Nanobody design against a DUF2794 domain-containing protein

Target, a DUF2794 domain-containing protein: MSNVTPFPSQSAQGAKGPVGQTGFDRLELQRIMDLYGRMVAAGHWRDYAIDLGREAAIFSAFRRSAERPEFRIEKRPSLRHRQGMWALIGEAGHVLKRGAELQGILAPVERRLLKIVGD

Starting nanobody, numbered sequentially along its chain: QVQLQESGGGLVQPGGSLRLSCAASGFTVRSSVMSWVRQAPGEGREWVSVILANSDLTYYVDSVKGRFTIARDNVKNTLYLLMDSLKSDDTAVYYCAKQNKRHYESRRNYWGQGTQVTVSS

Modelled complex:
Amino acid sequence: MSNVTPFPSQSAQGAKGPVGQTGFDRLELQRIMDLYGRMVAAGHWRDYAIDLGREAAIFSAFRRSAERPEFRIEKRPSLRHRQGMWALIGEAGHVLKRGAELQGILAPVERRLLKIVGD
Amino acid sequence: QVQLQESGGGLVQPGGSLRLSCAASGFTVRSSVMSWVRQAPGEGREWVSVILANSDLTYYVDSVKGRFTIARDNVKNTLYLLMDSLKSDDTAVYYCAKQNKRHYESRRNYWGQGTQVTVSS
């Protein structure tokens, strides 16, 4: 049997990131990208960047492509048993919230979504 | 320098399939965060799918899960979106996008010209 379309990468045969590379798991990426999509729809963000380093994975969200990120979502596993491996970092580079759970550090962003457009 | 050329769009009946291609030059698709983004008439942009750099990890927006597949061909340096079970709500211009890997502070994502997908009964 064969697939309807014989594409070169129907299965996820590509190599995963190198051993020791920090990354998001599937549910984490899904949560972050779903939030990003809602922020784009609300007119708050226009672009993003994802950086997967040895020590941290960082999702950056931009109001416009050439500006500083408005927020960064950082996963740093080395802090898992200390202050928590997740951080929300503001535009000035300060940690706005840190914690053990991704959902817990996203509250400031989610409050942005609930804000009334009227002012 | 960096160039993205989408193709494979067209008119298709509901339930049909299409394969979108994004031929890339000036960079390596394997080492870049790549996205498919669509824009329907009168709507904002929607990030449909993302594939992470040097990784098999992918994202799909809920409305296309189980129906669309993002894939790379490293030999042809090409990104694909395999679209099955198409619905009228999938009608949009589809864009291939590449993350600028230099730094987000000097970033400009690179976009192709888009390819039209029209699903009509």

All structures and binding outcomes here are computed, not measured.

1. With Val50 to Leu, Gln99 to Tyr and Arg107 to Phe in place, the binder is predicted to fall far short of the starting design. Originally, binder Gln99 hydrogen-bonds to the backbone of target Ile50, binder Arg107 forms a salt bridge with target Asp47, and binder Val50 only grazes the surface. The variant cannot be placed reliably, perhaps because aromatic rings disrupt those polar links. The starting design remains the template, the best design so far.

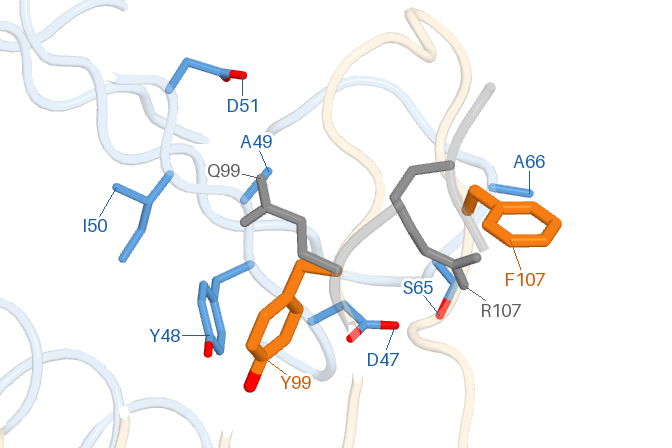
Gln99 to Tyr and Arg107 to Phe, laid onto the earlier pose near target Asp47 and Ile50, with old side chains gray, new ones orange and target residues blue. Dashes in these pictures mark polar contacts in a single prediction; a bond that most other predictions lack is treated as absent in the text.

2. If we introduce Arg30 to Phe, Ser35 to Tyr and Gln99 to Arg, we see much looser predicted binding. No dependable binding arrangement emerges. In the template, binder Arg30 has no lasting contact and Ser35 just brushes target Tyr48. Crowding at position 35 or loss of the hydrogen bond from binder Gln99 could be responsible.

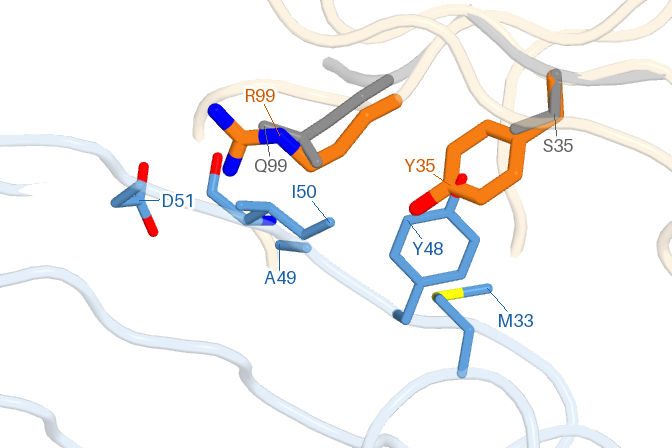
Gln99 to Arg and Ser35 to Tyr, laid onto the earlier pose near target Tyr48, Ala49 and Ile50.

3. The variant with Ser55 to Glu and Glu105 to Met is scored; predicted verdict, beneficial. Binder Ser55 has no regular partner, whereas the longer glutamate reaches target Pro18. Binder position 105 gives up a faint contact with target Ala66, while binder Arg108 gains a hydrogen bond to that residue's backbone and rests against target Asp47. Either substitution could supply the gain, and both enter the template.

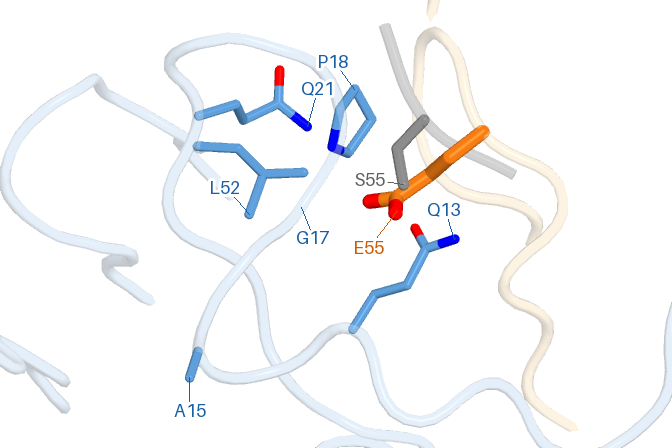
Ser55 to Glu, with target Gly17, Pro18 and Gln21.

4. With Leu52 to Tyr, Leu57 to Ile and Tyr104 to Pro in place, the binder is predicted to underperform the template by a wide margin. The two binder leucines normally meet at target Leu29, and binder Tyr104 lies against target Phe62. The variant finds no convincing fit, possibly because this hydrophobic packing depends on side-chain shape. The template stays.

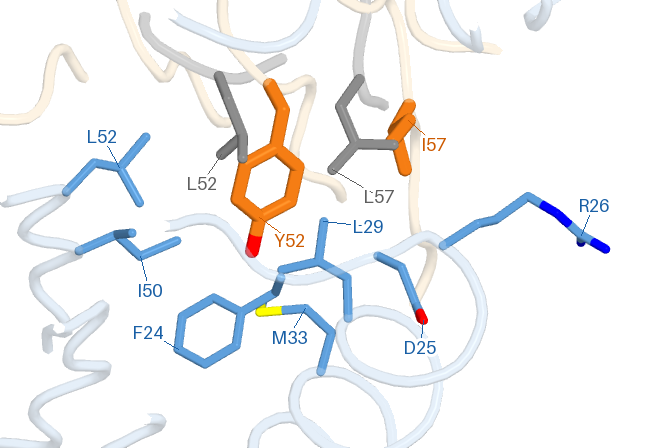
Binder Leu52 to Tyr and Leu57 to Ile, with target Arg26, Leu29 and Ile50.

5. Introducing Thr58 to Leu, Arg108 to Lys and Asn109 to Asp gives much looser modelled binding. Binder Asn109 hydrogen-bonds to target Asp47, and aspartate instead puts a probably repulsive negative charge beside it. Binder Lys108 leans on target Ser65, losing the arginine's contacts with target Asp47, Phe62 and Ala66, while binder position 58 remains marginal. The binder also shifts, separating its Leu52 from the target's Leu52. Nothing is kept.

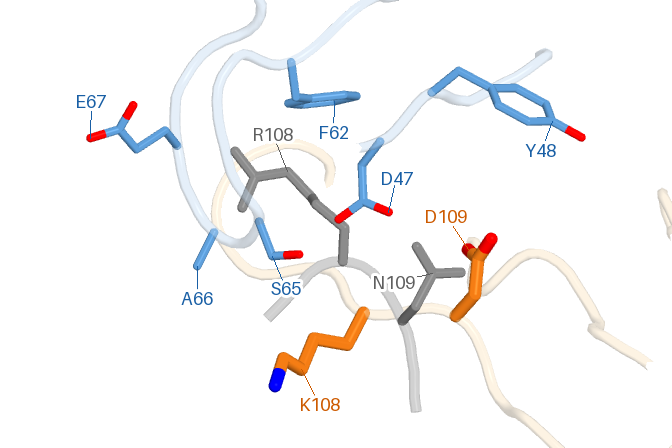
Arg108 to Lys and Asn109 to Asp, with target Asp47, Phe62 and Ser65.

6. We score Leu57 to Glu, Thr58 to Tyr and Gln99 to Ile; predicted verdict, strongly detrimental. In the template, binder Leu57 sits against target Asp25, Arg26 and Leu29, and binder Thr58 skims the last of these. The new placement is too uncertain to read. Plausibly, glutamate is costly to bury, and isoleucine cannot reproduce the glutamine's side-chain hydrogen bonding.

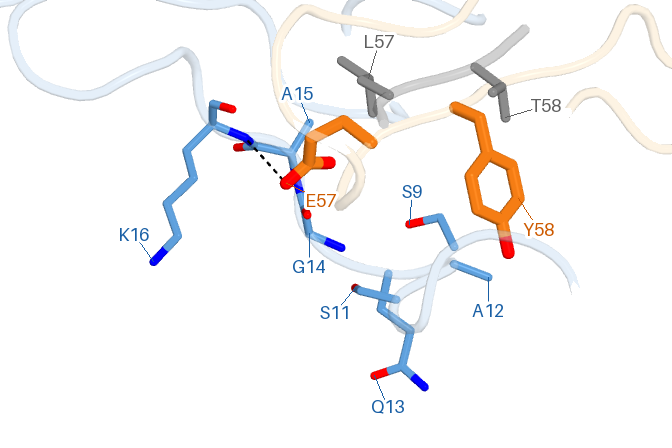
Leu57 to Glu and Thr58 to Tyr, with target Ser11, Gln13 and Lys16.

7. With Leu52 to Tyr, Ala53 to Arg and Asp56 to Leu in place, the binder is expected to trail the template badly. It adopts no well-defined orientation. Of the original residues, only binder Leu52 makes substantial contact, against target Leu29, Ile50 and Leu52. Tyrosine may be too bulky for that patch, although here, as in step 4, other substitutions accompany it.

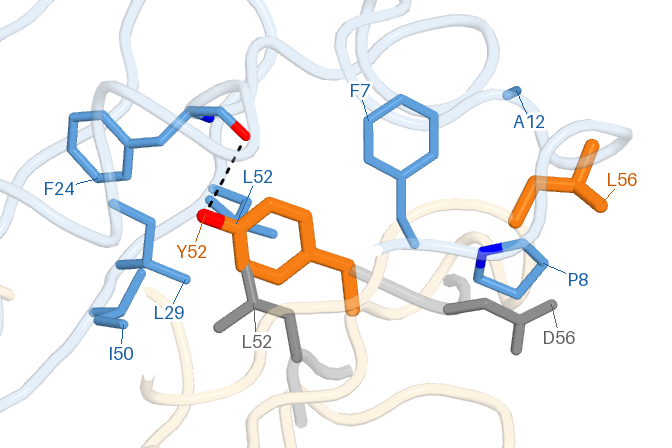
Binder Leu52 to Tyr and Asp56 to Leu, with target Phe24, Leu29 and Ile50.

8. If we introduce Val33 to Phe and Leu57 to Trp, predicted binding loosens sharply. Binder Val33 lies just within reach of target Ile50, and binder Leu57 already fits against the target helix at Arg26 and Leu29. Large rings might hold the surfaces apart, but there is no trustworthy complex to confirm this. The template is unchanged.

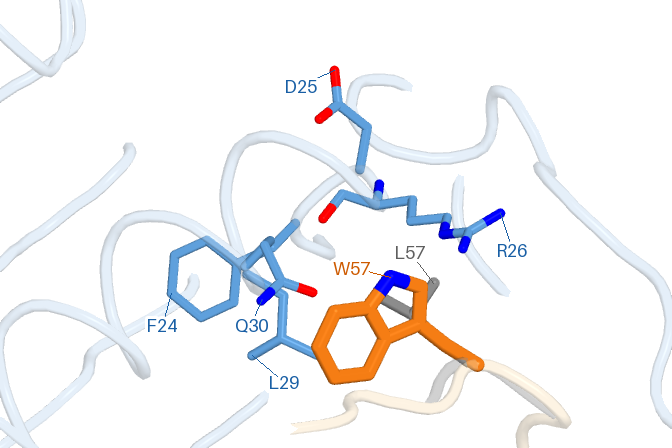
Leu57 to Trp, laid onto the earlier pose near target Asp25, Arg26 and Leu29.

9. The variant with Ala53 to Pro, Glu55 to Ser and Asn109 to Pro is scored; predicted verdict, detrimental. Binder Pro53 settles against target Leu52, but binder Ser55 loses target Pro18, and binder Pro109 cannot donate a hydrogen bond to target Asp47. As the binder moves, its Gln99 switches backbone partners from target Ile50 to Tyr48, and its Arg108 leaves target Asp47 and Phe62. The losses appear to outweigh the new packing, and the template stays.

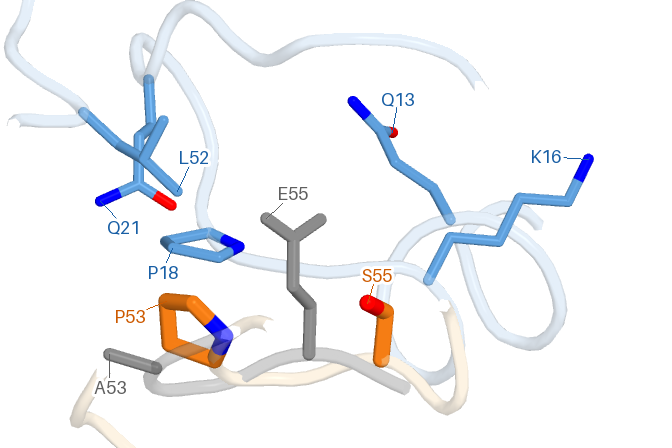
Glu55 to Ser and Ala53 to Pro, with target Lys16, Pro18 and Leu52.

10. With Met105 to Gly and Asn109 to Arg in place, the binder is predicted to outperform the template. Where the asparagine offers a hydrogen bond to target Asp47, arginine forms a salt bridge, and it also lies against target Tyr48 and hydrogen-bonds to its backbone. A long, positive side chain suits this acidic spot. Binder position 105 has no persistent contact either way, so arginine is the likelier cause, though it is not tested alone. Both substitutions carry forward.

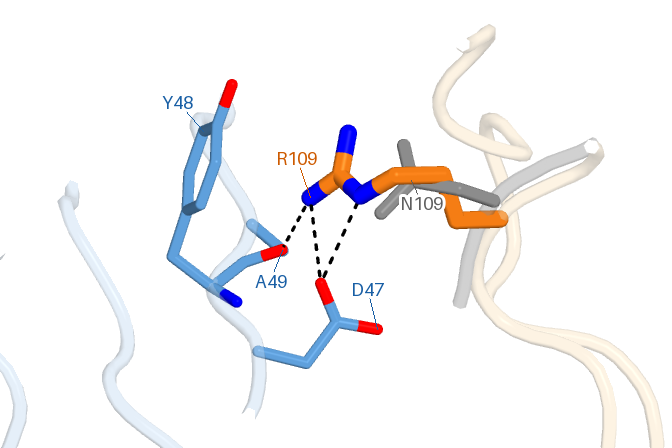
Asn109 to Arg, with target Asp47, Tyr48 and Ala49.

11. If we introduce Ser35 to Ile and Leu57 to Val, we see far looser computed binding. The variant has no reliable docking geometry. Binder Leu57 now spans target Phe24, Asp25, Arg26 and Leu29, and valine may cover less of that surface without offering a polar contact in exchange. Isoleucine could also crowd the space near target Tyr48. Neither is kept.

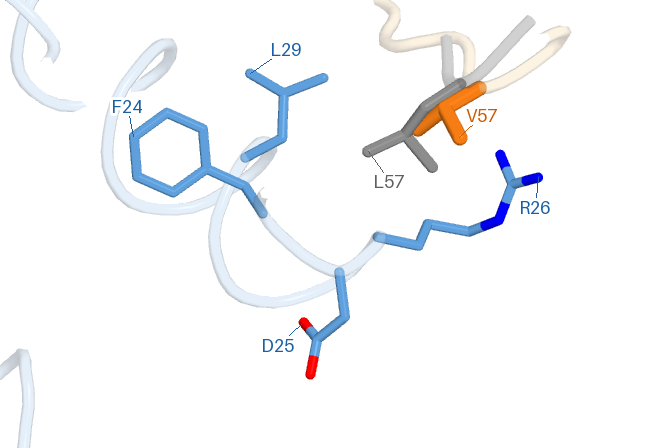
Leu57 to Val, laid onto the earlier pose near target Phe24, Arg26 and Leu29.

12. We score Tyr104 to Gly and Arg107 to Val; predicted verdict, inconsequential. Neither original residue holds a steady contact in the current template. In a shifted pose, binder Val107 nestles among target Asp47, Ala49, Phe62 and Ser65, making a backbone hydrogen bond with the last, and binder Arg102 gains a salt bridge to target Asp51. However, binder Arg108 comes away from target Asp47 and Phe62. The exchange seems roughly even, and the template stays.

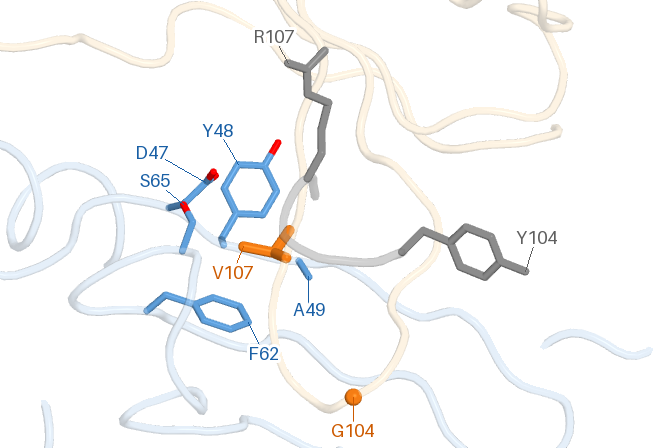
Arg107 to Val and Tyr104 to Gly, with the old binder laid onto the new pose near target Ala49, Phe62 and Ser65.

13. With Glu55 to Ser and Arg109 to Leu in place, the binder is predicted to underperform the template severely. Leucine only grazes target Asp47, giving up the salt bridge along with the hydrogen bond and packing at target Tyr48. Binder position 55 loses just light contacts with target Gln21 and Gly23. This points again to binder Arg109, although the reversion to serine may contribute.

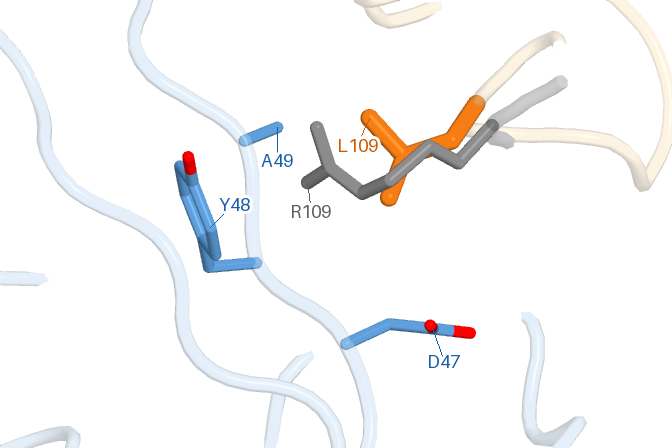
Arg109 to Leu, with target Asp47, Tyr48 and Ala49.

14. Introducing Asn54 to Tyr and Leu57 to Asn leaves predicted binding about steady. Binder Asn57 loses the leucine's packing against target Arg26 and Leu29, but stays on target Asp25 and hydrogen-bonds to the backbone of target Phe24. Binder position 54 trades a glancing contact with target Gln21 for packing against Gly17 and Pro18. The pose shifts, and binder Trp47 gains a hydrogen bond to target Tyr48. These additions may compensate for the leucine, but the template is retained.

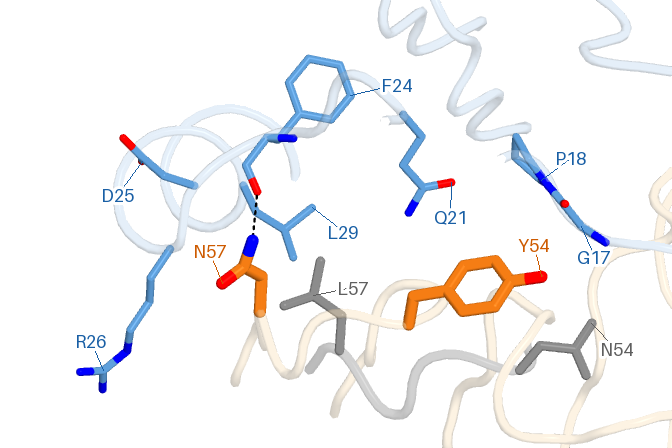
Leu57 to Asn and Asn54 to Tyr, with target Pro18, Phe24 and Asp25.

15. The variant with Leu57 to Phe and Tyr59 to Trp is scored; predicted verdict, strongly detrimental. Binder Phe57 loses target Leu29. Binder Trp59 preserves the hydrogen bond to target Asp34 but no longer rests on target Gln30, which also loses its hydrogen bond to the backbone of binder Tyr60. The larger rings seem to fit this helix poorly, and neither is adopted.

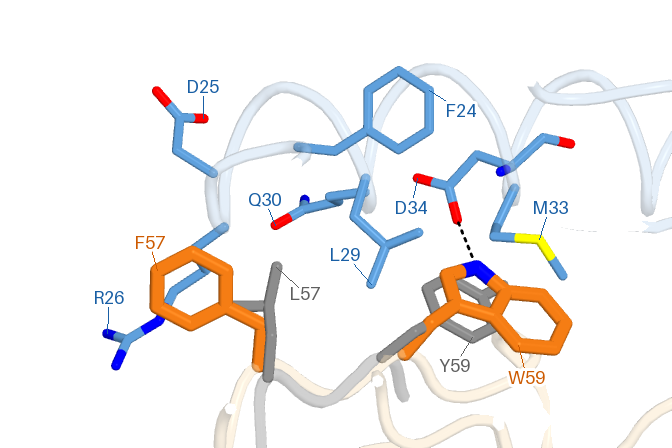
Leu57 to Phe and Tyr59 to Trp, with target Leu29, Gln30 and Asp34.

16. With Ser35 to Arg and Leu57 to Thr in place, the binder is predicted to fall well below the template. Unlike the serine, binder Arg35 forms a salt bridge with target Asp47 and engages target Tyr48 closely. Yet the pose moves: binder Arg109 stops packing against that tyrosine, and binder Tyr60 loses its bond to target Gln30. Of the leucine's partners, binder Thr57 keeps only target Arg26. The added arginine may compete with the existing one while the hold on the helix weakens.

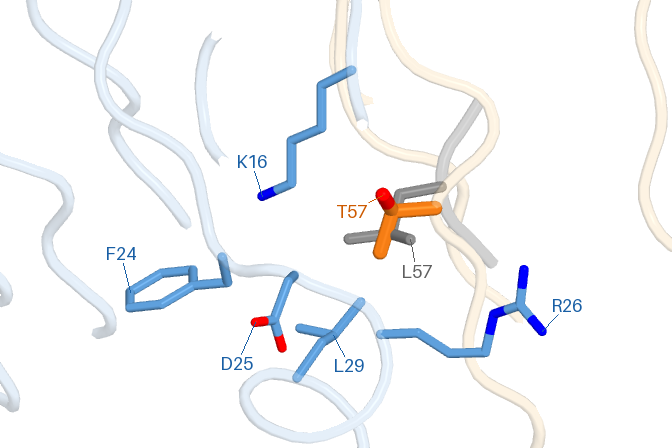
Leu57 to Thr, with target Phe24, Arg26 and Leu29.

17. If we introduce Ala53 to Pro, Tyr104 to Gly and Arg107 to Val, we see tighter predicted binding. Binder Pro53 turns the alanine's marginal contact with target Leu52 into packing. Binder Val107 gains target Ala49 and Phe62, while binder Gly104 stays unengaged and, with a shift in pose, binder Arg108 leaves target Asp47 and Phe62. Only the proline distinguishes this variant from the neutral one in step 12, so it makes the difference in this background, perhaps through hydrophobic contact or a stiffer loop. All three substitutions are kept.

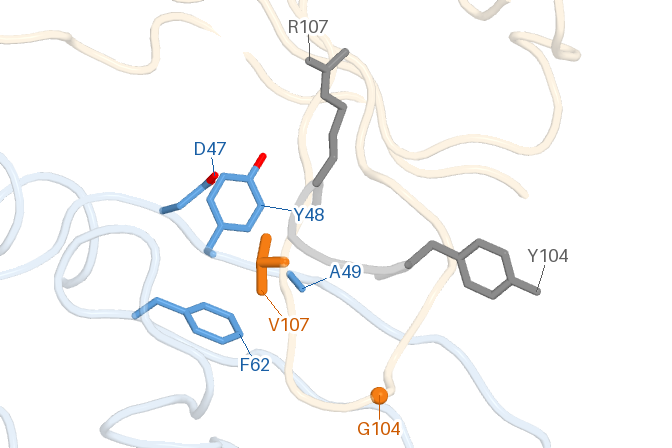
Arg107 to Val and Tyr104 to Gly, with the old binder laid onto the new pose near target Asp47, Ala49 and Phe62.

The best design overall comes from step 17: QVQLQESGGGLVQPGGSLRLSCAASGFTVRSSVMSWVRQAPGEGREWVSVILPNEDLTYYVDSVKGRFTIARDNVKNTLYLLMDSLKSDDTAVYYCAKQNKRHGGSVRRYWGQGTQVTVSS

It carries Ala53 to Pro, Ser55 to Glu, Tyr104 to Gly, Glu105 to Gly, Arg107 to Val and Asn109 to Arg. Its predicted binding is far better than that of the starting design, and its interface is modelled with confidence.

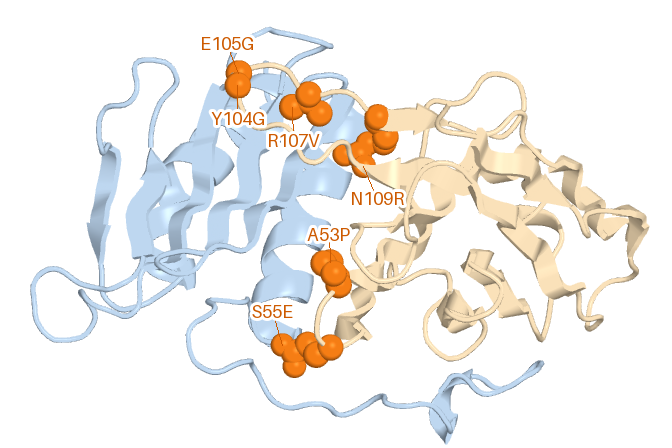
The whole final complex, with the target pale blue, the binder pale orange and side chains that differ from the start as orange spheres.

Along the target strand from Asp47 to Leu52, the predictions favor polar anchors with compact hydrophobic groups nearby. Arginine at binder position 109 pairs with target Asp47 and bonds to the backbone of target Tyr48. Glutamine at binder 99 bonds to the backbone of target Ile50, and binder His103, never varied, bonds to target Asp51. Proline at binder 53 covers target Leu52, though it does not rescue the variant in step 9. Valine at binder 107 fits target Ala49 and Phe62, with no demonstrated gain of its own.

Around the target helix, the predictions favor keeping leucines at binder 52 and 57 and tyrosine at 59. All meet target Leu29, and the tyrosine also hydrogen-bonds to target Asp34. The binder's framework Trp47 adds aromatic packing against target Tyr36 and Tyr48. Asparagine at binder 57 is tolerated alongside tyrosine at 54.

The predictions disfavor variants that put negative charge beside target Asp47, remove binder Arg109 or Gln99, enlarge binder Ser35, or bring bulkier rings to binder 52, 57 or 59. Because these substitutions all come in combinations, each warning is an inference about the individual position.